# Fitting a nanobody to a charged face of a GNAT family acetyltransferase

This site on a GNAT family acetyltransferase from Eubacteriales posed a problem of mixed chemistry. Acidic and basic side chains lay among exposed aromatic rings on a largely helical surface, so a binder had to cover nonpolar patches without stranding the charges beside them. All structures and effects on binding described here came from computation, not experiment.

Target sequence: MNNRKSFYDVSSFYNKKAILKCSFKGMRYQVQGVSKEDDEKVLQADVWPEPFCYEKTPLDFHTVKEFEYSEDGLDKVYGWICEQYEARKDEWDFALKNPLDKAKQMGLM

Starting nanobody (VHH): EVQLVESGGGLVQAGGSLRLSCVASGITIGGKRMAWYRQPPGNERDWVATIYKENAIYADSVKGRFTVSRDNAKNTLYLQMNSLEPEDTATYYCWDGRRDIWGQGTLVTVSS

A model of the two together, with the target as the first chain:
Amino acid sequence: MNNRKSFYDVSSFYNKKAILKCSFKGMRYQVQGVSKEDDEKVLQADVWPEPFCYEKTPLDFHTVKEFEYSEDGLDKVYGWICEQYEARKDEWDFALKNPLDKAKQMGLM
Amino acid sequence: EVQLVESGGGLVQAGGSLRLSCVASGITIGGKRMAWYRQPPGNERDWVATIYKENAIYADSVKGRFTVSRDNAKNTLYLQMNSLEPEDTATYYCWDGRRDIWGQGTLVTVSS
């Protein structure tokens, strides 16, 4: 799995409205700050399989979780994404090795 | 609140069959991406099968022996397991991929 420091920090990255977009061995992921009602903010973590980008991958193939908007919340984002990789390793490996079959499963071919 | 409850596990001899059920509440599962995973005793959780709409894909170790299906009227996901082997011994989990929700699992023990 990619290391924790590749997720940066809230003060220098997410406060500046940057979006982390990365991949690891068939798993893609995105982390961003999201404003909710009443100015509450969360860190939104989203994982999905290759081969398509965030926008082209059907919603049903995104796994999404919200975390507290804080440095502690970002540490939990990292832990959760590591857990997603380890718990679903065979699914990520399938997507990496079989991109056409994965696209067909998604209904995009 | 979304809940997934697995059932149908038990003790079976090698070569036998079992059908597992996963009843969902708080969410309609029709058409959605659902999966079965299993965790052998003392080992990591392994992917078994995923269904999305009418399309299913299977891990190599279970292809031809296991079939995933669902009954939309009963909001229930099934795993039909045939030709069971001792290596299939595990706790089997139902999973909702959108919300990362897991059931509590049902134990399957396959004796030789």
């Amino acid at each position: 799995m990619n290391n924790r420091k590749s997720f940066y920090d809230v003060s220098s990255f997410y406060n500046k409205k940057a979006i982390l977009k990365c991949s690891f061995k068939g798993m893609r992921y995105q982390v961003q700050g999201v404003s909710k009602e009443d100015d509450e903010k969360v860190l939104q973590a989203d994982v999905w399989p290759e081969p398509f980008c965030y926008e082209k991958t059907p919603l049903d193939f995104h796994t999404v979780k919200e975390f507290e908007y804080s440095e502690d919340g970002l540490d939990k984002v990292y832990g959760w994404i590591c857990e997603q990789y380890e718990a679903r390793k065979d699914e990520w490996d399938f997507a990496l090795k079989n991109p056409l079959d994965k696209a067909k499963q998604m209904g995009l071919m | 609140e979304v809940q997934l409850v697995e059932s149908g596990g038990g003790l079976v001899q090698a070569g036998g069959s079992l059908r597992l059920s996963c009843v969902a509440s708080g969410i309609t599962i029709g058409g959605k991406r659902m999966a079965w995973y299993r965790q052998p005793p003392g080992n990591e959780r392994d992917w078994v099968a995923t269904i999305y709409k009418e399309n299913a894909i299977y891990a190599d170790s279970v292809k031809g022996r296991f079939t995933v299906s669902r009954d939309n009227a009963k909001n229930t996901l099934y795993l039909q397991m045939n030709s069971l082997e001792p290596e299939d011994t595990a706790t089997y989990y139902c999973w909702d991929g959108r919300r990362d929700i897991w059931g509590q699992g049902t134990l399957v023990t396959v004796s030789s």

Numbering runs sequentially along each chain and follows no antibody scheme. The starting design met the target with all three CDR loops and with framework residues, including Y37 against target R88 and E91, and W47 against target D90. Each variant was built on the current lead and compared with it.

## R33Y

With R33Y in CDR1, the predicted interface was likely far better than that of the starting design. The arginine had packed on target F61 and hydrogen-bonded to T63 and the backbone of D60 and F61, but it lay near the like charge of target R88. Tyrosine packed on target D60, F61 and E91 and hydrogen-bonded to E91 and K102.

A neutral ring with a hydroxyl that can both donate and accept probably suited this mix of charges. Binder W47 also gained packing on target F94, although CDR3 lost hydrogen bonds to target V64 and W80. This variant became the current lead.

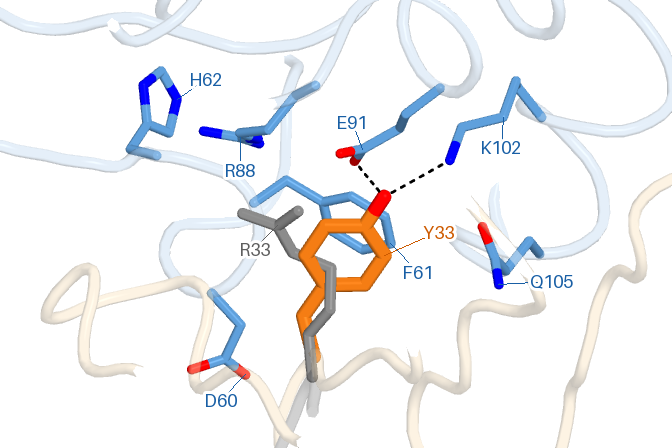
R33Y near target D60, F61, R88, E91 and K102, with the old side chain gray, the new one orange and target residues blue. The close-ups each come from a single predicted structure, whose polar contacts are dashed; the text goes by what most predictions agree on, which may be fewer bonds.

## Y33F+N55S

In the Y33F+N55S variant, predicted recognition of the target was poorer. Phenylalanine kept the ring's packing but lost the hydrogen bonds to target E91 and K102. In CDR2, serine kept the asparagine's packing and backbone hydrogen bond with target Q105. The missing hydroxyl was a plausible cause, though the two replacements were not separated. Neither was kept.

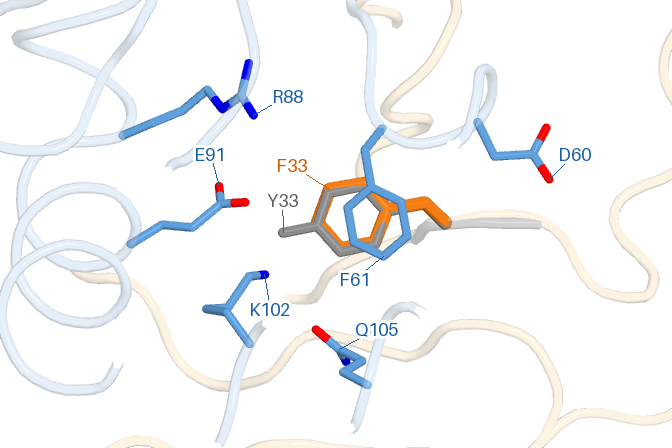
Y33F near target D60, F61, E91 and K102.

## Y52L

After Y52L, the modelled interface was plausibly far less stable. Y52 in CDR2 had spanned target D60, F61, Q105 and M106, joining two stretches of the chain, whereas leucine reached only F61. Binder Y33 also lost its hydrogen bond to target K102. A broad, flat ring seemed to fit this gap better than a branched chain, and Y52 stayed.

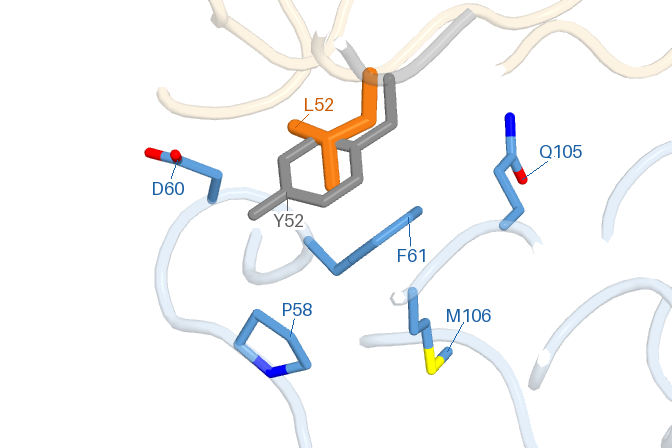
Y52L near target D60, F61, Q105 and M106.

## I57F+D100T

I57F+D100T was predicted to weaken binding greatly. I57 in CDR2 had nestled against target F94, D101, K102 and Q105, while D100 in CDR3 had packed on target T63 and hydrogen-bonded to Q84. The variant could not be placed reliably on the target. Crowding by the ring or loss of the carboxylate could have been responsible, and both replacements were dropped.

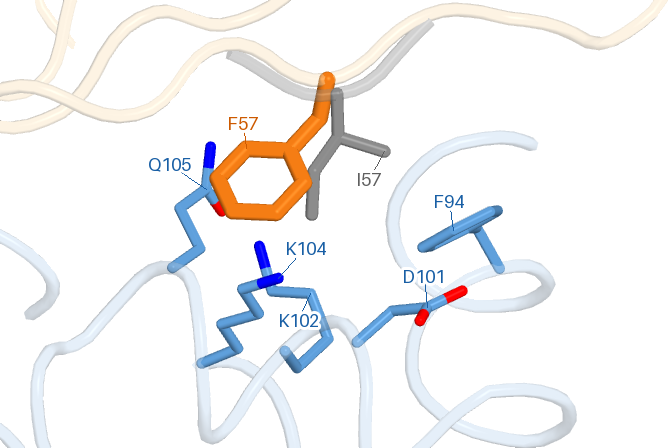
I57F, laid onto the earlier design's pose, near target F94, D101, K102 and Q105.

## Y52V

The predicted interface for Y52V was likely far worse than that of the current lead. Valine touched only target F61, giving up D60, Q105 and M106. Binder Y33 traded its hydrogen bond to target K102 for one to R88, and binder T50 lost contacts with target E91 and Q105. Shrinking position 52 apparently unsettled its neighbors too, and the lead was unchanged.

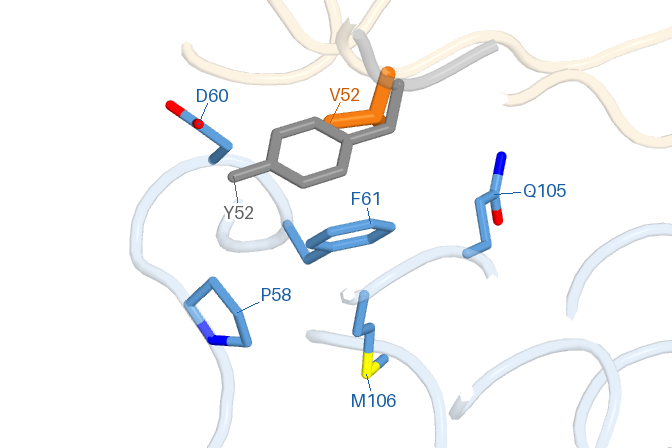
Y52V near target D60, F61, Q105 and M106.

## I51T

Computed recognition of the target was poorer in the I51T variant, which was set aside. Both isoleucine and threonine only grazed target Q105, but binder N55 lost its backbone hydrogen bond to that residue. Position 51 usually faces a nanobody's core, so a polar group there may have shifted CDR2.

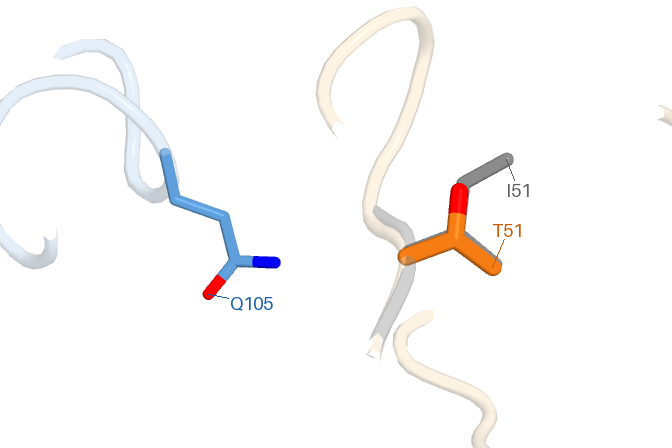
I51T near target Q105.

## Y33T

The modelled interface after Y33T was plausibly less stable. Threonine packed on target D60 and F61 and hydrogen-bonded to the D60 backbone, but it no longer reached E91 or K102. A new hydrogen bond from binder T50 to target E91 did not make up the difference. The hydroxyl seemed more useful at the far end of a ring, and Y33 was retained.

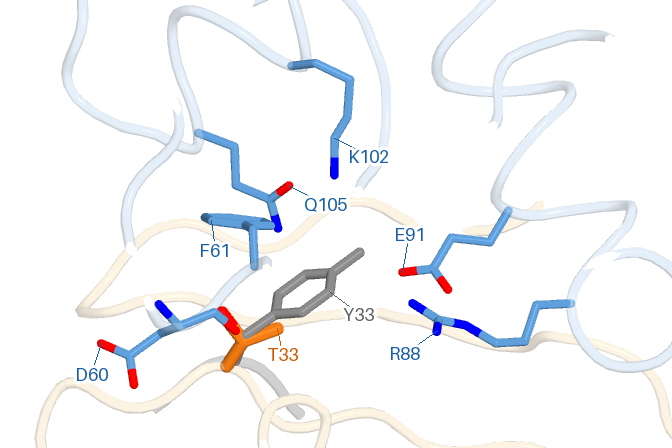
Y33T near target D60, F61, E91 and K102.

## I57G

The expected effect of I57G was to weaken binding sharply, and it was not kept. Glycine removed the side chain that had rested on target F94, D101, K102 and Q105, and no dependable binding mode emerged. The patch probably needed nonpolar cover, although added backbone flexibility may also have contributed.

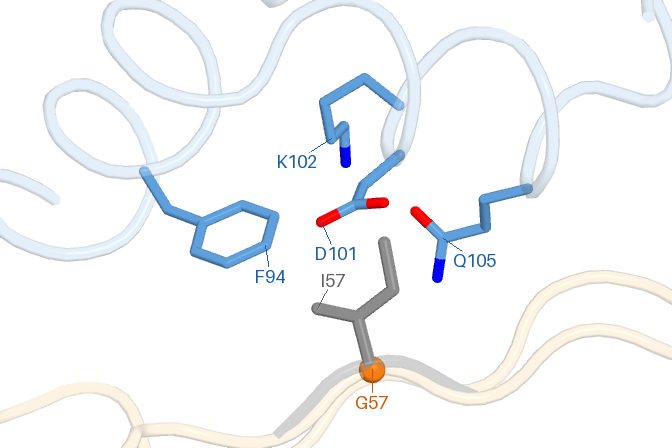
I57G, laid onto the earlier design's pose, near target F94, D101, K102 and Q105.

## I51W

For I51W, the computed interface was likely far worse than the current lead's. Tryptophan, like isoleucine, made only glancing contact with target Q105, so the contacts did not explain the result. Its bulk may have strained the packing beneath CDR2. I51 stayed.

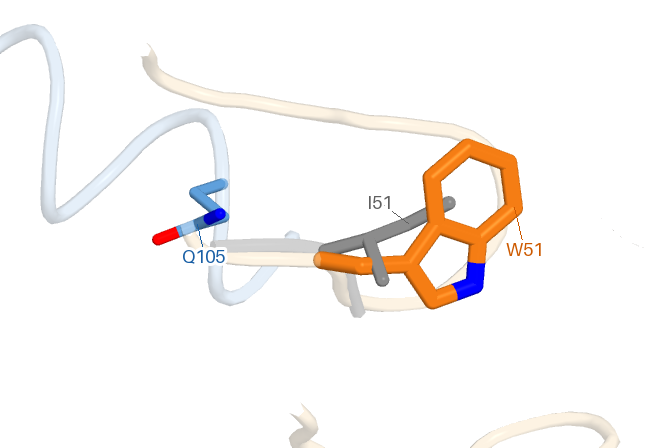
I51W near target Q105.

## Y52T+A56Y

In the Y52T+A56Y variant, predicted recognition was far poorer. The pair removed the ring that covered target D60, F61, Q105 and M106 and added one where alanine had merely brushed Q105. The resulting complex was too uncertain to assign contacts. Earlier losses at position 52 made Y52T a suspect, but the share due to A56Y was unknown. Neither was carried forward.

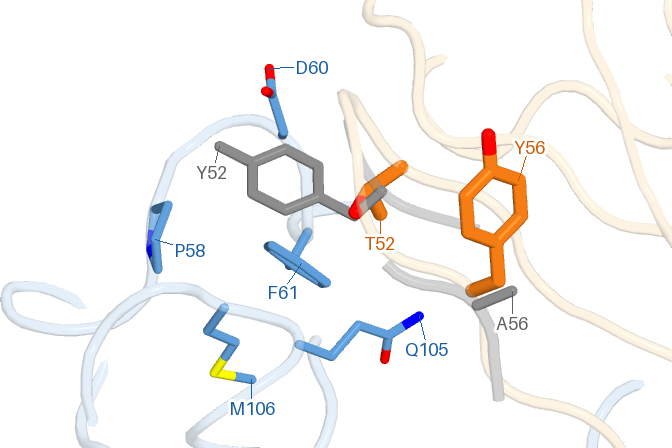
Y52T+A56Y near target D60, F61, Q105 and M106.

## R98G

The modelled interface after R98G was plausibly much less stable, and the arginine was retained. In the current lead, this CDR3 residue had only skirted target L59, D60, H62, T63 and V64, yet glycine left the binder without a credible placement. Such light contacts hardly explained the loss. Glycine may have made the short loop too flexible.

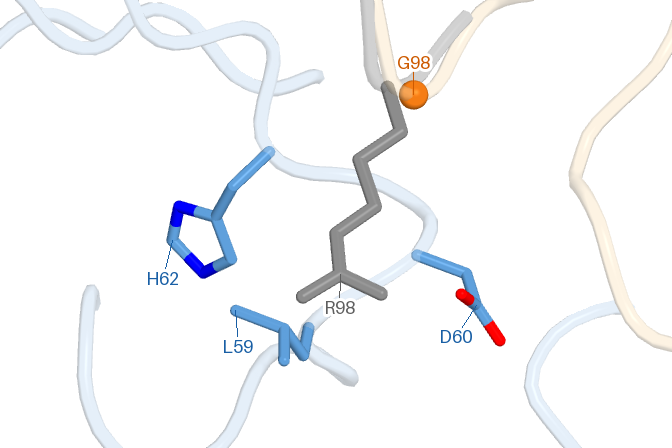
R98G, laid onto the earlier design's pose, near target L59, D60 and H62.

## Y33V

Y33V was predicted to weaken binding severely. Valine had neither the tyrosine's reach nor a hydroxyl for target E91 and K102, and no trustworthy complex was obtained. The similarly sized threonine had kept a defined position, perhaps through its hydrogen bond to the target D60 backbone. Y33 remained.

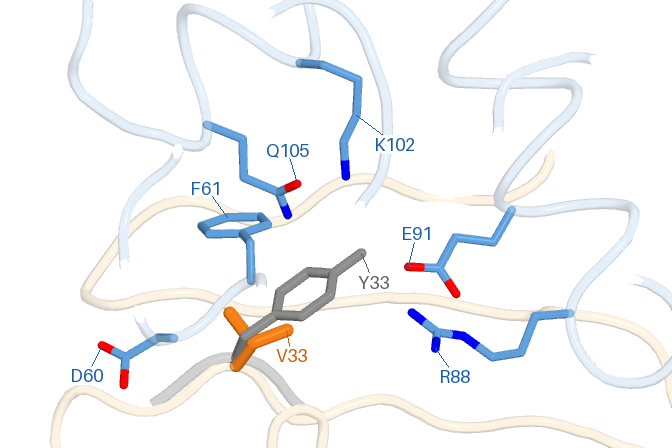
Y33V, laid onto the earlier design's pose, near target D60, F61, E91 and K102.

## N55I

The predicted interface for N55I was likely better than that of the current lead. Both residues packed on target Q105 and hydrogen-bonded to it through the binder's backbone, so that bond did not require the asparagine amide. Isoleucine may have covered the glutamine's methylene groups better, though the local contacts did not show this. Binder R98 also gained a hydrogen bond to the target H62 backbone, as it had in several poorer variants. N55I joined R33Y in the lead.

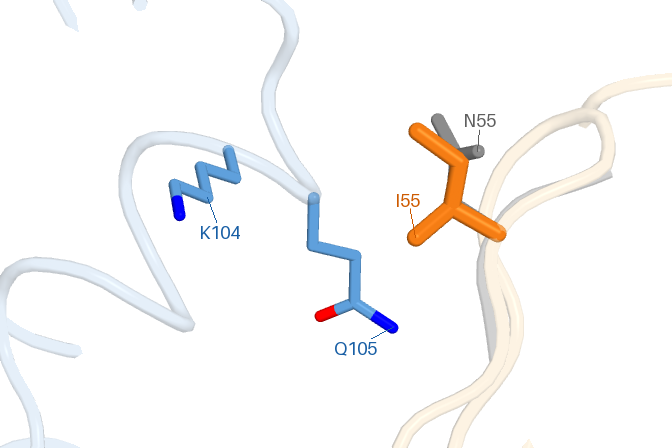
N55I near target K104 and Q105.

## Y52L

With Y52L made on the lead carrying I55, computed recognition was far poorer. Leucine packed on target D60 and F61 but lost Q105 and M106, while binder Y33 lost its packing on target D60 and E91. Leucine again seemed unable to span the gap, and Y52 was kept.

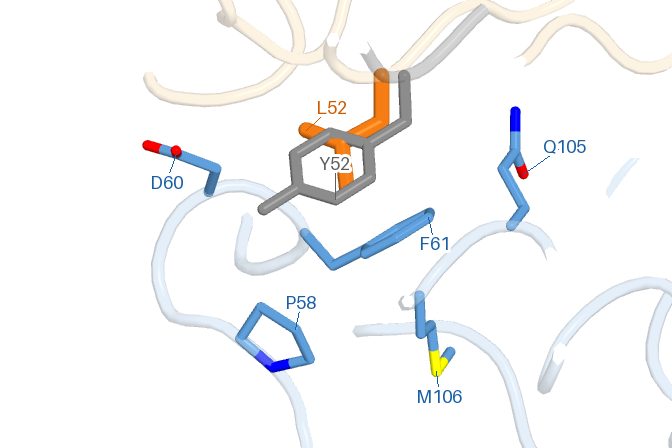
Y52L near target D60, F61, Q105 and M106.

## I57L+W95Y

After I57L+W95Y, the modelled interface was plausibly more stable. Leucine kept the isoleucine's contacts with target F94, D101, K102 and Q105. At the base of CDR3, tyrosine preserved the tryptophan's packing on target R88 and added a hydrogen bond to it. Elsewhere, binder R98 gained packing on target D60 but lost a hydrogen bond to the L59 backbone, and binder Y33 lost packing on target E91.

The new bond to target R88 offered a reasonable explanation, but neither replacement was tested alone. Both entered the lead.

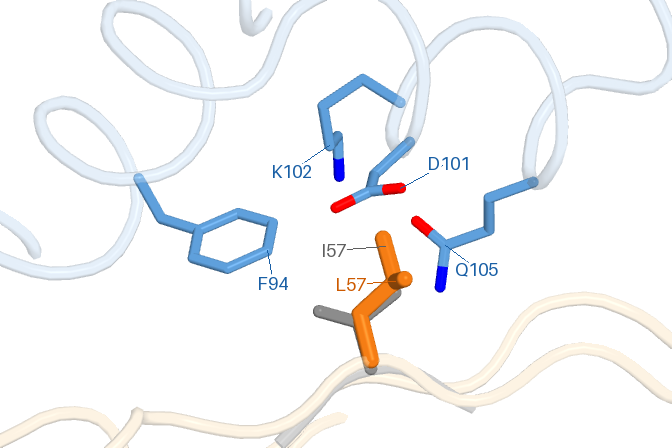
I57L near target F94, D101, K102 and Q105.

## Y52H

Y52H was expected to leave binding about as it was. Histidine packed on target D60, F61 and Q105 and lost M106, but added hydrogen bonds to D60 and the Q105 backbone. Unlike leucine and valine, this polar ring still joined both stretches of the target, and its new bonds may have offset its smaller size. With no clear gain, the lead kept Y52.

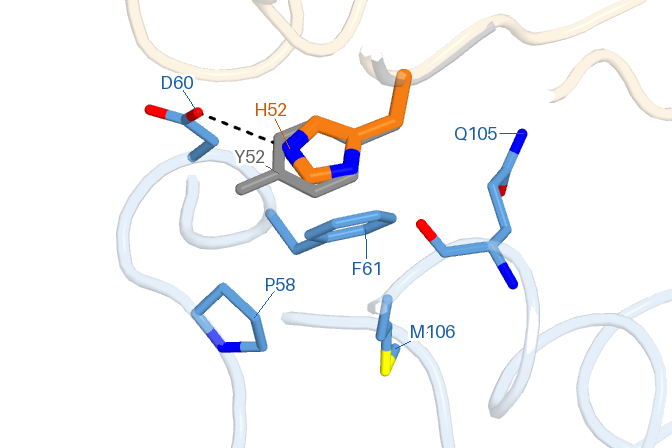
Y52H near target D60, F61, Q105 and M106.

## The resulting design and what the target favored

The best design carried R33Y+N55I+I57L+W95Y. Its complex was modelled with confidence, and its predicted binding was far better than that of the starting nanobody.

Final sequence: EVQLVESGGGLVQAGGSLRLSCVASGITIGGKYMAWYRQPPGNERDWVATIYKEIALYADSVKGRFTVSRDNAKNTLYLQMNSLEPEDTATYYCYDGRRDIWGQGTLVTVSS

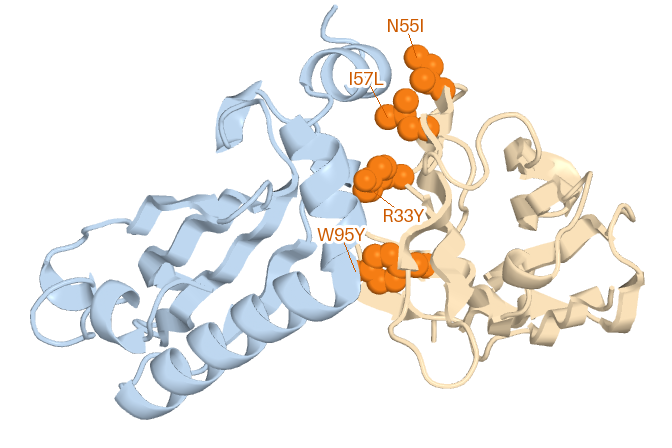
The whole final complex, with the target pale blue, the binder pale orange and side chains that differ from the start as orange spheres.

The predictions favored polar aromatic rings at the heart of the interface. Binder position 33 did best with tyrosine, packing on target D60 and F61 while its hydroxyl reached E91 and K102. Position 52 called for tyrosine or histidine, linking target D60 and F61 to Q105.

Beside these, the predictions favored aliphatic side chains: isoleucine at 55 against target Q105, and leucine or isoleucine at 57 against target F94 and its neighbors. Tyrosine at 95 suited target R88, though its benefit was seen only together with L57. Binder Y37, W47, T50 and G97 supplied further contacts but were never varied, and D100 was changed only in a pair.

The predictions argued against arginine or small side chains at 33, leucine or valine at 52, and glycine at 57 or 98. They also favored leaving I51 alone, since even a residue with almost no target contact could be costly to replace.